# Nanobody design against a DUF952 domain-containing protein from Rhodohalobacter

Target sequence: MKSDLLFYVVSARKWPSLTIEGHFVPEELKEKGKISLVEPQQVNTYLNEHFSGRKNLFLLIIDITRMEKRPKKQDGHFILEHSIPVDAILDKIRLDSSKEGFFDIQIEQN

Starting nanobody, numbered sequentially along the chain: QVQLQESGGGLVQAGGSLRLSCAASGSIIPLKLYGWYRQAPGKQREFVAISFGDIILYAGSVKGRFTISRDNAKNTVYLQMNSLEPEDTAVYYCNVPDDKGSYWGQGTQVTVSA

The two are predicted to dock like this:
């Protein structure tokens, strides 16, 4: 992937409680010691496989160039072993599935 | 501080087109991160199109019909809306996110009649 952007999905309701002193600390990090980040081209597949029918989600847009320790690709996935600085999160996009329960975000690369 | 002012909304028949503009003023920075959101009555605000530079995201509901662009010389962001449908009726907001939060315009009404 040529972009410095990776994505993560979290419940918008849970977001405030997972942000501590300028860092996002997802439950995955606490439970597994790592965070699996999503490449742009995989976002719809990931959403429909894991979040079908869900509403009130945030899609986090993460700029890895704003991190001291960047994620490493392991087994086809980008992995972080530390929390995400909020300054590296460019935006939080609220997502709801359609009335049919699907996500269909379109991504253009230039 | 950035101030955003949307314009170009109005009433249009289904199948018609509109171009929205968002003029930015205040602090002079290049517009690299910018987007359009919309809010219909009784609904939550939803994203329409967001540019992150090399990557542009569109909501599935507007794919192929809406195009986001910018003119850095005029410090202006655009949303070209084609093949409009009644479901596109909403107040459209320009947005520029940054590290400390987001800048939003006051919105421009788009109404699409059947």
């Amino acid at each position: 992937m040529k972009s410095d952007l990776l994505f993560y999905v979290v419940s918008a309701r849970k977001w405030p409680s997972l942000t501590i002193e300028g860092h996002f600390v997802p439950e995955e990090l606490k439970e597994k010691g790592k965070i699996s980040l999503v490449e742009p081209q995989q976002v719809n597949t990931y959403l429909n496989e894991h979040f079908s029918g869900r509403k009130n989600l945030f899609l986090l847009i993460i700029d890895i160039t704003r991190m001291e320790k960047r994620p490493k690709k392991q087994d086809g996935h980008f992995i972080l072993e530390h929390s995400i600085p909020v300054d590296a999160i460019l935006d939080k996009i609220r997502l709801d599935s359609s009335k049919e329960g699907f996500f269909d975000i379109q991504i253009e690369q230039n | 501080q950035v101030q955003l002012q949307e314009s170009g909304g109005g009433l249009v028949q289904a199948g018609g087109s509109l171009r929205l503009s968002c003029a930015a003023s205040g602090s002079i920075i290049p517009l690299k991160l910018y987007g359009w959101y919309r809010q219909a009555p009784g609904k939550q605000r939803e994203f329409v199109a967001i540019s992150f530079g090399d990557i542009i995201l569109y909501a599935g509901s507007v794919k192929g019909r809406f195009t986001i662009s910018r003119d850095n010389a005029k410090n202006t962001v655009y949303l070209q809306m084609n093949s409009l449908e009644p479901e596109d009726t909403a107040v459209y907001y320009c947005n520029v996110p940054d590290d400390k939060g987001s800048y939003w315009g006051q919105g421009t009404q788009v109404t699409v009649s059947a």

Every structure and effect on binding described here comes from computation, not experiment.

## Asp99→Arg

In the starting design, the first parent, Asp99 of CDR3 formed a salt bridge with the target's Arg66. The mutant's predicted interaction gained strength, and it became the parent. The contacts did not explain this, since the swap replaced an ion pair with two neighbouring positive charges.

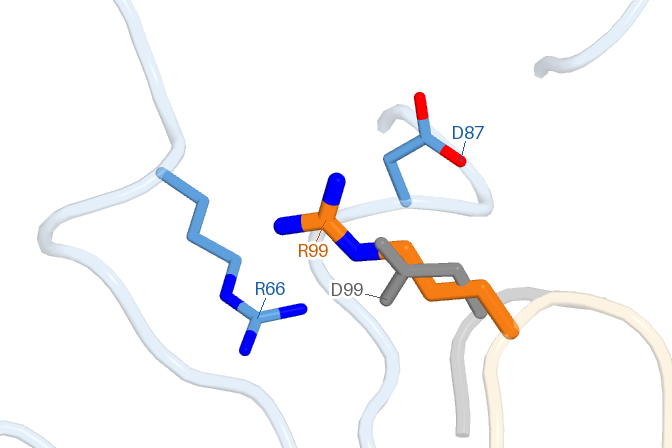
Asp99→Arg near target Arg66 and Asp87, with the old side chain gray, the new one orange and target residues blue. Here and below, any dashes link polar atoms that lie close in one sampled model; the discussion ignores those that don't recur across predictions.

## Ile55→Leu

Ile55 of CDR2 lay against target Ser3, Leu5, Pro40 and Gln109. With leucine introduced, predicted binding was essentially unchanged, and the parent stayed. Leucine traded target Ser3 for Phe7, suggesting that either isomer suited this largely nonpolar patch.

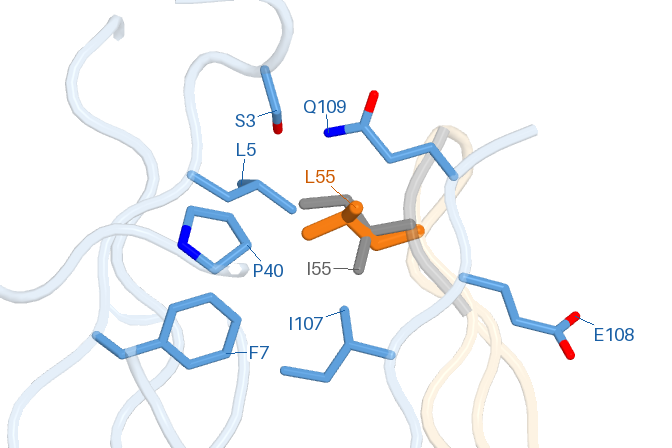
Ile55→Leu with target Leu5, Phe7, Pro40 and Gln109.

## Ile55→His/Tyr58→Phe

Ile55 was swapped along with Tyr58, also in CDR2, which touched target Gln106 and Glu108 and shared a backbone hydrogen bond with Gln106. Predicted affinity was compromised, and the mutant was dropped.

His55 hydrogen-bonded to target Gln41 and Gln109 but left Leu5. Phe58 kept the backbone bond without packing against Gln106, and the binder's Phe52 lost several contacts. Looser packing may have outweighed the new polar bonds.

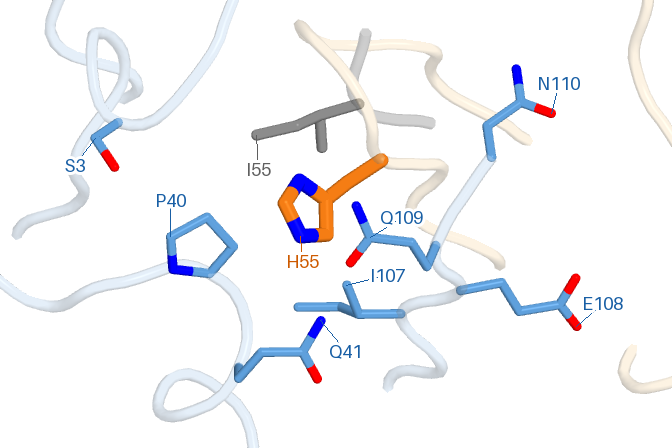
Ile55→His with target Pro40, Gln41, Ile107 and Gln109.

## Phe52→Val/Ile55→Leu/Ile56→Ser

In CDR2, Phe52 covered target Leu5, Ile61, Leu90, Asp91 and Ile93, Ile55 occupied the patch by Pro40, and Ile56 bonded to Glu108 through its backbone. According to the structural model, the swaps increased binding, and this mutant became the parent.

Val52 retained target Leu5 and Ile61, and Leu55 reached Phe7. Ser56 added a hydrogen bond to target Asn110, and the binder's Asp54 gained one to Gln109. The leucine had been neutral alone, so the gain probably needed at least one of the other swaps.

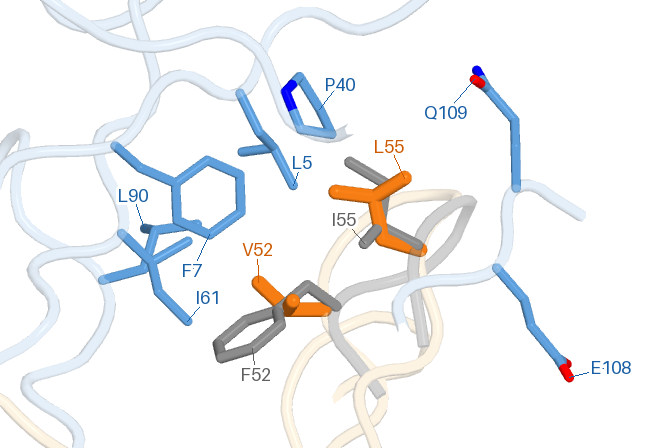
Ile55→Leu and Phe52→Val with target Leu5, Phe7, Pro40 and Ile61.

## Leu55→Ile/Leu57→Ile

Both CDR2 leucines touched target Phe7, with Leu55 also meeting Leu5, Pro40 and Gln109, and Leu57 meeting Ile107. Predicted binding held steady, so the parent was kept. Ile55 retained only target Leu5 and Pro40, while Ile57 kept both partners. Hydrophobic character seemed to matter more than branching.

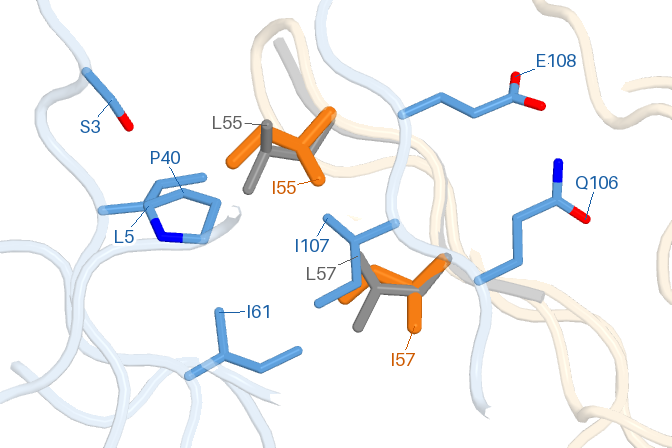
Leu55→Ile and Leu57→Ile with target Leu5, Pro40 and Ile107.

## Ile50→Pro/Tyr58→Pro/Arg99→Ser

Ile50 of CDR2 rested on target Ile93, Tyr58 paired with Gln106, and Arg99 now grazed Asp87. In the prediction, the mutant looked like a far worse binder than the parent and was discarded.

It could not be placed reliably on the target. Proline lacks an amide hydrogen and restricts the backbone, so it may have disrupted the strands around CDR2, though no swap was tested separately.

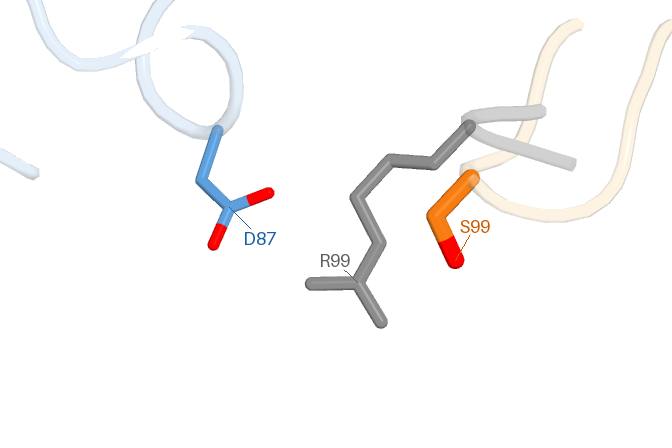
Arg99→Ser near target Asp87, with the mutant laid onto the parent's pose.

## Tyr58→Glu/Arg99→Phe

Tyr58 met target Gln106 through both ring and backbone, while Arg99 only brushed Asp87. The modelled interaction lost strength, and the parent stayed.

Glu58 kept just the backbone bond, and Phe99 found no lasting partner. The binder's framework Lys63 also lost its salt bridge to target Asp104 and its contact with Gln106. Removing the ring may have loosened this end of the interface, although the loss of arginine could also have contributed.

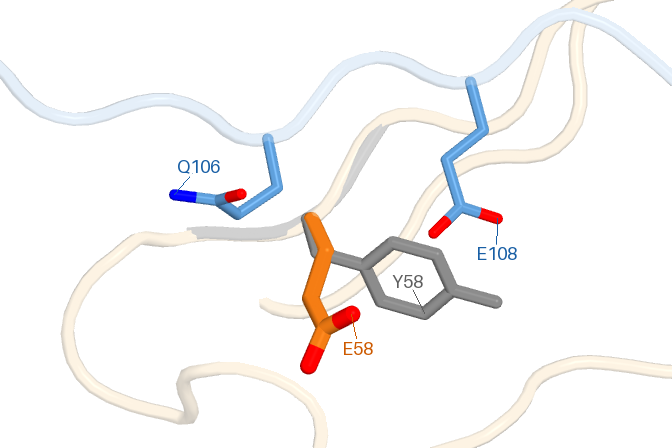
Tyr58→Glu with target Gln106 and Glu108.

## Leu57→Arg

Leu57 sat against target Phe7 and Ile107. With arginine introduced, the prediction was a severe impairment of binding, and the swap was rejected. No reliable bound arrangement emerged. Most likely, this hydrophobic site could not accommodate a long, charged side chain.

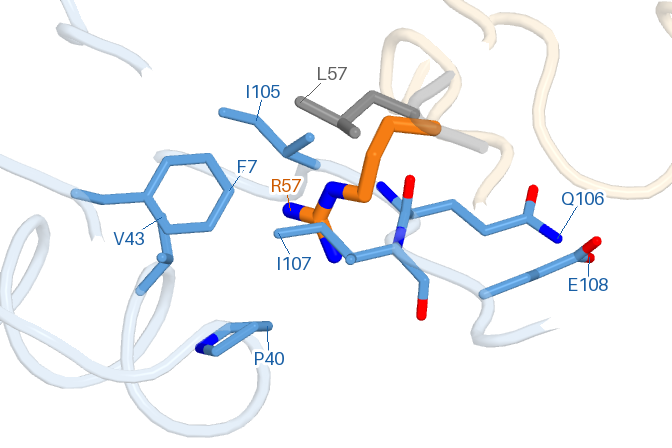
Leu57→Arg near target Phe7 and Ile107, with the mutant laid onto the parent's pose.

## Val52→Ser/Asp54→Glu

Val52 contacted target Leu5 and Ile61. Asp54, also in CDR2, hydrogen-bonded to target Gln109 and paired with the backbone of Asn110. Predicted affinity was unaltered, and the parent remained.

Ser52 scarcely reached target Leu5, and Glu54 kept only the backbone bond. The binder's Leu33 and Ile50 moved against target Ile61, perhaps making up for the valine.

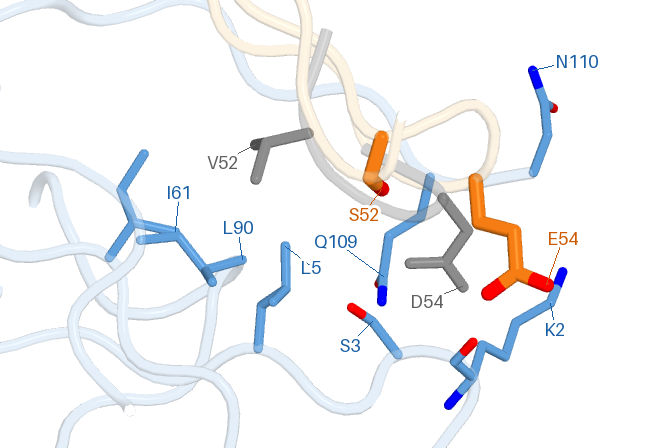
Asp54→Glu and Val52→Ser with target Leu5, Ile61, Gln109 and Asn110.

## Leu55→His

Leu55 touched target Leu5, Phe7, Pro40 and Gln109. According to the model, histidine left binding unaffected, and it was not adopted. Its ring kept all those partners except Phe7, so some polarity seemed tolerable. Histidine therefore need not have caused the earlier loss with Ile55→His/Tyr58→Phe, though that mutant had a different parent.

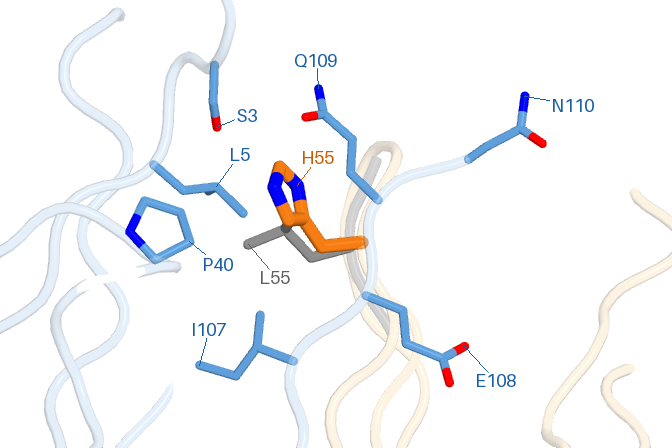
Leu55→His with target Leu5, Pro40 and Gln109.

## Ile50→Val/Ser56→Glu

Ile50 leaned on target Ile93, while Ser56 bonded to Asn110 and the backbone of Glu108. Predicted binding stayed level, and the parent was retained. Val50 still reached target Ile93. Glu56 lost the Asn110 bond and brought its charge near target Glu108, but the backbone bond survived and may have mattered more.

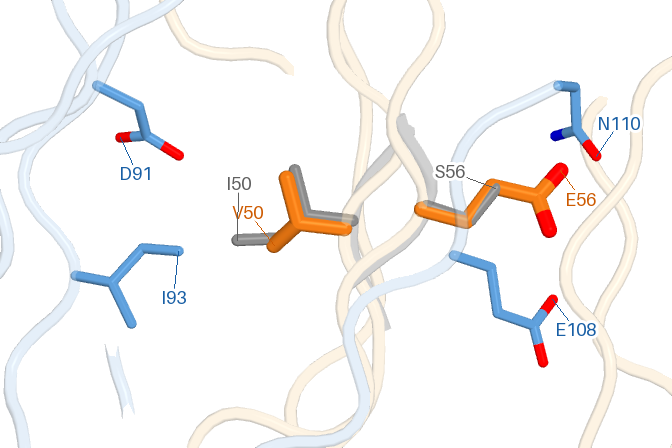
Ser56→Glu and Ile50→Val with target Ile93, Glu108 and Asn110.

## Leu33→Phe/Asp54→Ser/Asn95→Leu

Leu33 of CDR1 contacted target Leu90, Asp54 bonded to Gln109 and Asn110, and Asn95 of CDR3 skimmed Asp91. The modelled mutant looked like a worse binder than the parent and was set aside.

Ser54 still bonded to both partners, and Leu95 remained marginal. Phe33 moved from target Leu90 to Asp91, which the binder's Pro97 no longer touched. A bulky ring beside that carboxylate was a plausible but unproven cause.

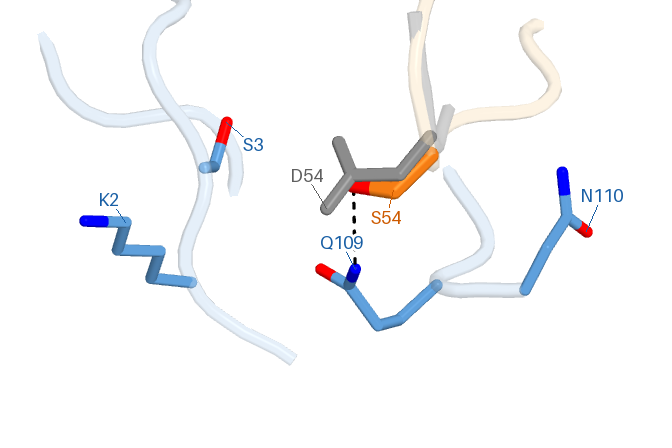
Asp54→Ser with target Gln109 and Asn110.

## Ser56→Asn/Pro97→Thr

Ser56 bonded to target Glu108 and Asn110, and Pro97 of CDR3 lay against Asp91. The predicted interaction kept the strength of the parent, which stayed in place. Asn56 preserved both bonds and fitted closer against target Asn110, while Thr97 left Asp91 and only brushed Leu90. Small gains and losses may have cancelled.

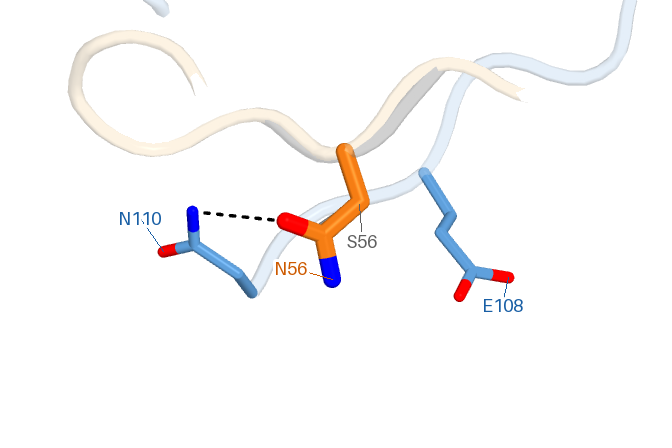
Ser56→Asn with target Glu108 and Asn110.

## Leu55→Thr/Pro97→Arg

Leu55 filled the patch at target Leu5, Phe7 and Pro40, and Pro97 touched Asp91. With both swaps introduced, predicted binding was greatly impaired, and neither was kept.

Arg97 formed a salt bridge with target Asp91, but Thr55 made only glancing contacts. The binder's Asp54 and Ser56 also lost hydrogen bonds to target Gln109 and Asn110. Threonine may have been too small for a site that had accepted isoleucine, leucine and histidine, though Arg97 could have shared the blame.

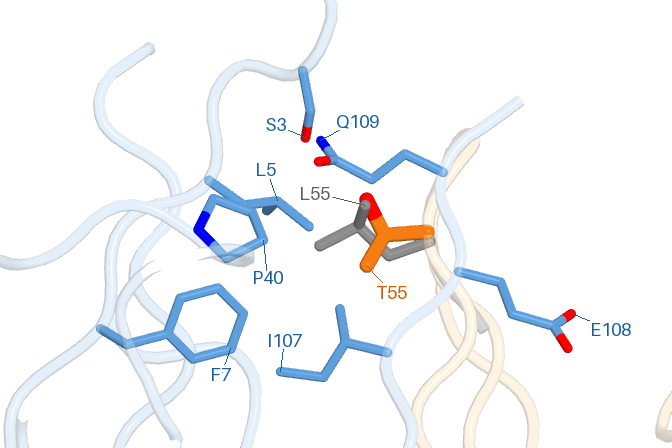
Leu55→Thr with target Leu5, Phe7, Pro40 and Gln109.

## Ile50→Lys

Ile50 rested against target Ile93. Predicted affinity with lysine was unaltered, and the parent stayed. Lys50 maintained that contact and added a salt bridge to target Asp91. The cost of stripping water from both charges may have offset their attraction.

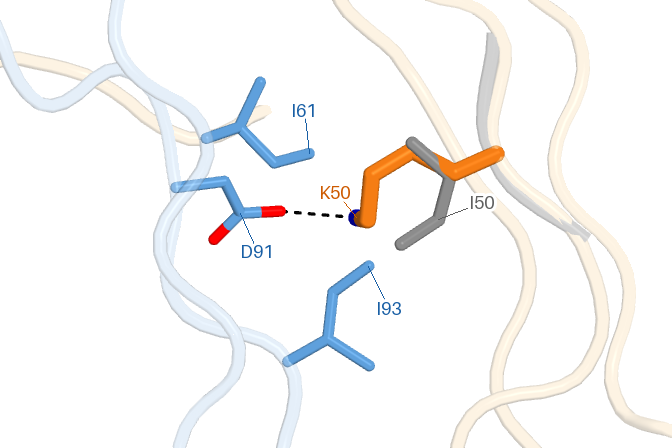
Ile50→Lys with target Asp91 and Ile93.

## Lys32→Leu/Leu33→Ser

In CDR1, Lys32 had no consistent partner, while Leu33 touched target Leu90. According to the structural model, the pair increased binding, and this mutant became the parent.

Leu32 took over target Leu90, and Ser33 hydrogen-bonded to Asp91. The swaps probably worked together, giving a nonpolar residue and an acidic one each a suitable partner.

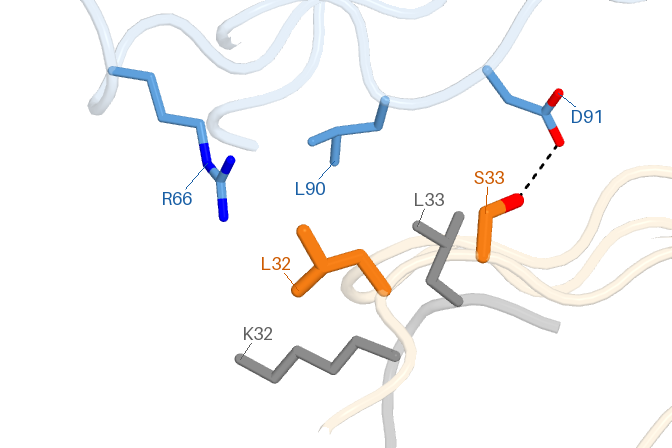
Leu33→Ser and Lys32→Leu with target Leu90 and Asp91.

## Ser56→Trp/Leu57→Val/Arg99→Asn

Ser56 bonded to target Glu108 and Asn110, and Leu57 touched Phe7 and Ile107. In this parent, Arg99 formed a salt bridge with target Asp87. Predicted binding was steady, so the swaps were not carried forward.

Trp56 kept the backbone bond and lay against target Asn110, Val57 exchanged Phe7 for Ile93, and Asn99 hydrogen-bonded to Asp87. Each apparently offered an adequate substitute contact.

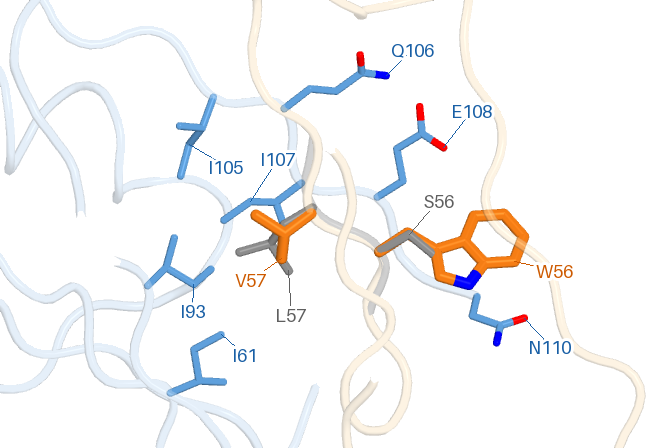
Leu57→Val and Ser56→Trp with target Ile93, Ile107, Glu108 and Asn110.

## Gly53→Lys

Gly53 of CDR2 just reached target Leu5. The modelled mutant looked like neither a better nor a worse binder, and the parent was kept. Lys53 met target Leu5 and Leu90 and formed a salt bridge with Asp63, but the binder's framework Arg45 lost a backbone hydrogen bond to target Arg94. That loss may have balanced the gains.

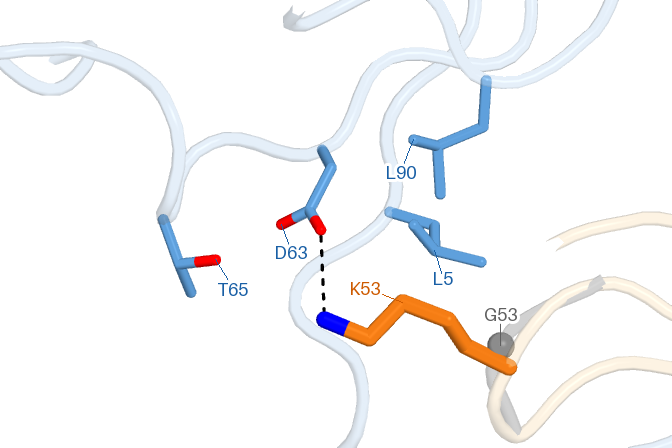
Gly53→Lys with target Leu5, Asp63 and Leu90.

## Val52→Leu/Arg99→Lys

Val52 contacted target Leu5, Ile61 and Leu90, while Arg99 paired with Asp87. The predicted interaction lost much of its strength, and the mutant was rejected.

Both new residues kept the same partners, so their own contacts did not explain the drop. Elsewhere, the binder's Asp54 lost hydrogen bonds to target Ser3 and Gln109, and Ser33 no longer sat closely against Asp91, hinting at a shift in fit.

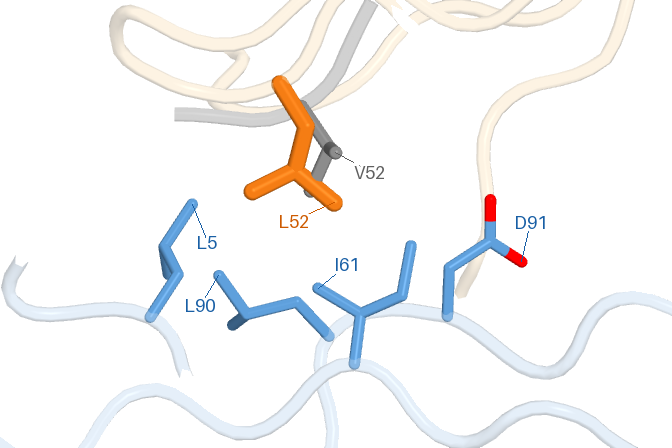
Val52→Leu with target Leu5, Ile61 and Leu90.

## The resulting design

The best design carried Lys32→Leu/Leu33→Ser/Phe52→Val/Ile55→Leu/Ile56→Ser/Asp99→Arg. It was predicted to bind far better than the starting nanobody, with a confidently modelled interface.

Its sequence: QVQLQESGGGLVQAGGSLRLSCAASGSIIPLLSYGWYRQAPGKQREFVAISVGDLSLYAGSVKGRFTISRDNAKNTVYLQMNSLEPEDTAVYYCNVPDRKGSYWGQGTQVTVSA

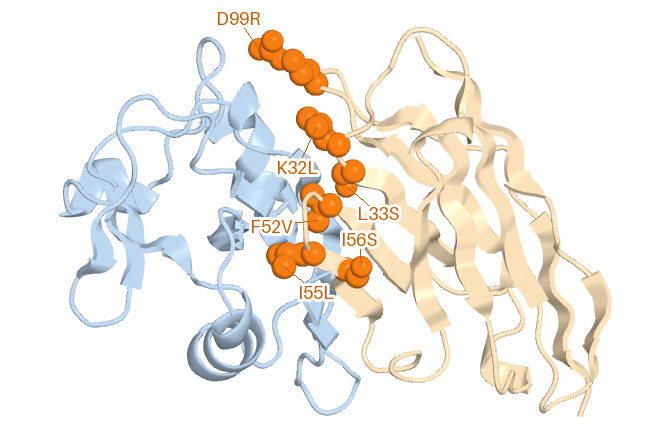
The whole complex, with the target pale blue, the binder pale orange and side chains that differ from the start as orange spheres.

## What this target wants from a binder

The predictions favored backbone pairing along the target's C-terminal stretch, with binder residues 54, 56, 58 and 60 bonding to target Asn110, Glu108, Gln106 and Asp104. Position 56 accepted varied side chains. Tyrosine was the safest choice at 58, since every mutant that replaced it fared worse, although each carried other swaps.

Beside this pairing, the models favored an aliphatic residue at binder position 57 against target Phe7 and Ile107, and leucine or similar bulk at 55 against Leu5 and Pro40. Valine served at 52, while the binder's Phe47 and Ile50 covered target Ile93. In CDR1, the preferred pair was leucine at 32 for target Leu90 and serine at 33 for Asp91. In CDR3, arginine at 99, near target Asp87, was preferred to aspartate.

The clearest swap to avoid was arginine at binder position 57. The predictions also disfavored the combinations containing prolines at 50 and 58, threonine at 55, phenylalanine at 33, or leucine at 52 with lysine at 99. Extra salt bridges from positions 50 and 53 brought no predicted gain.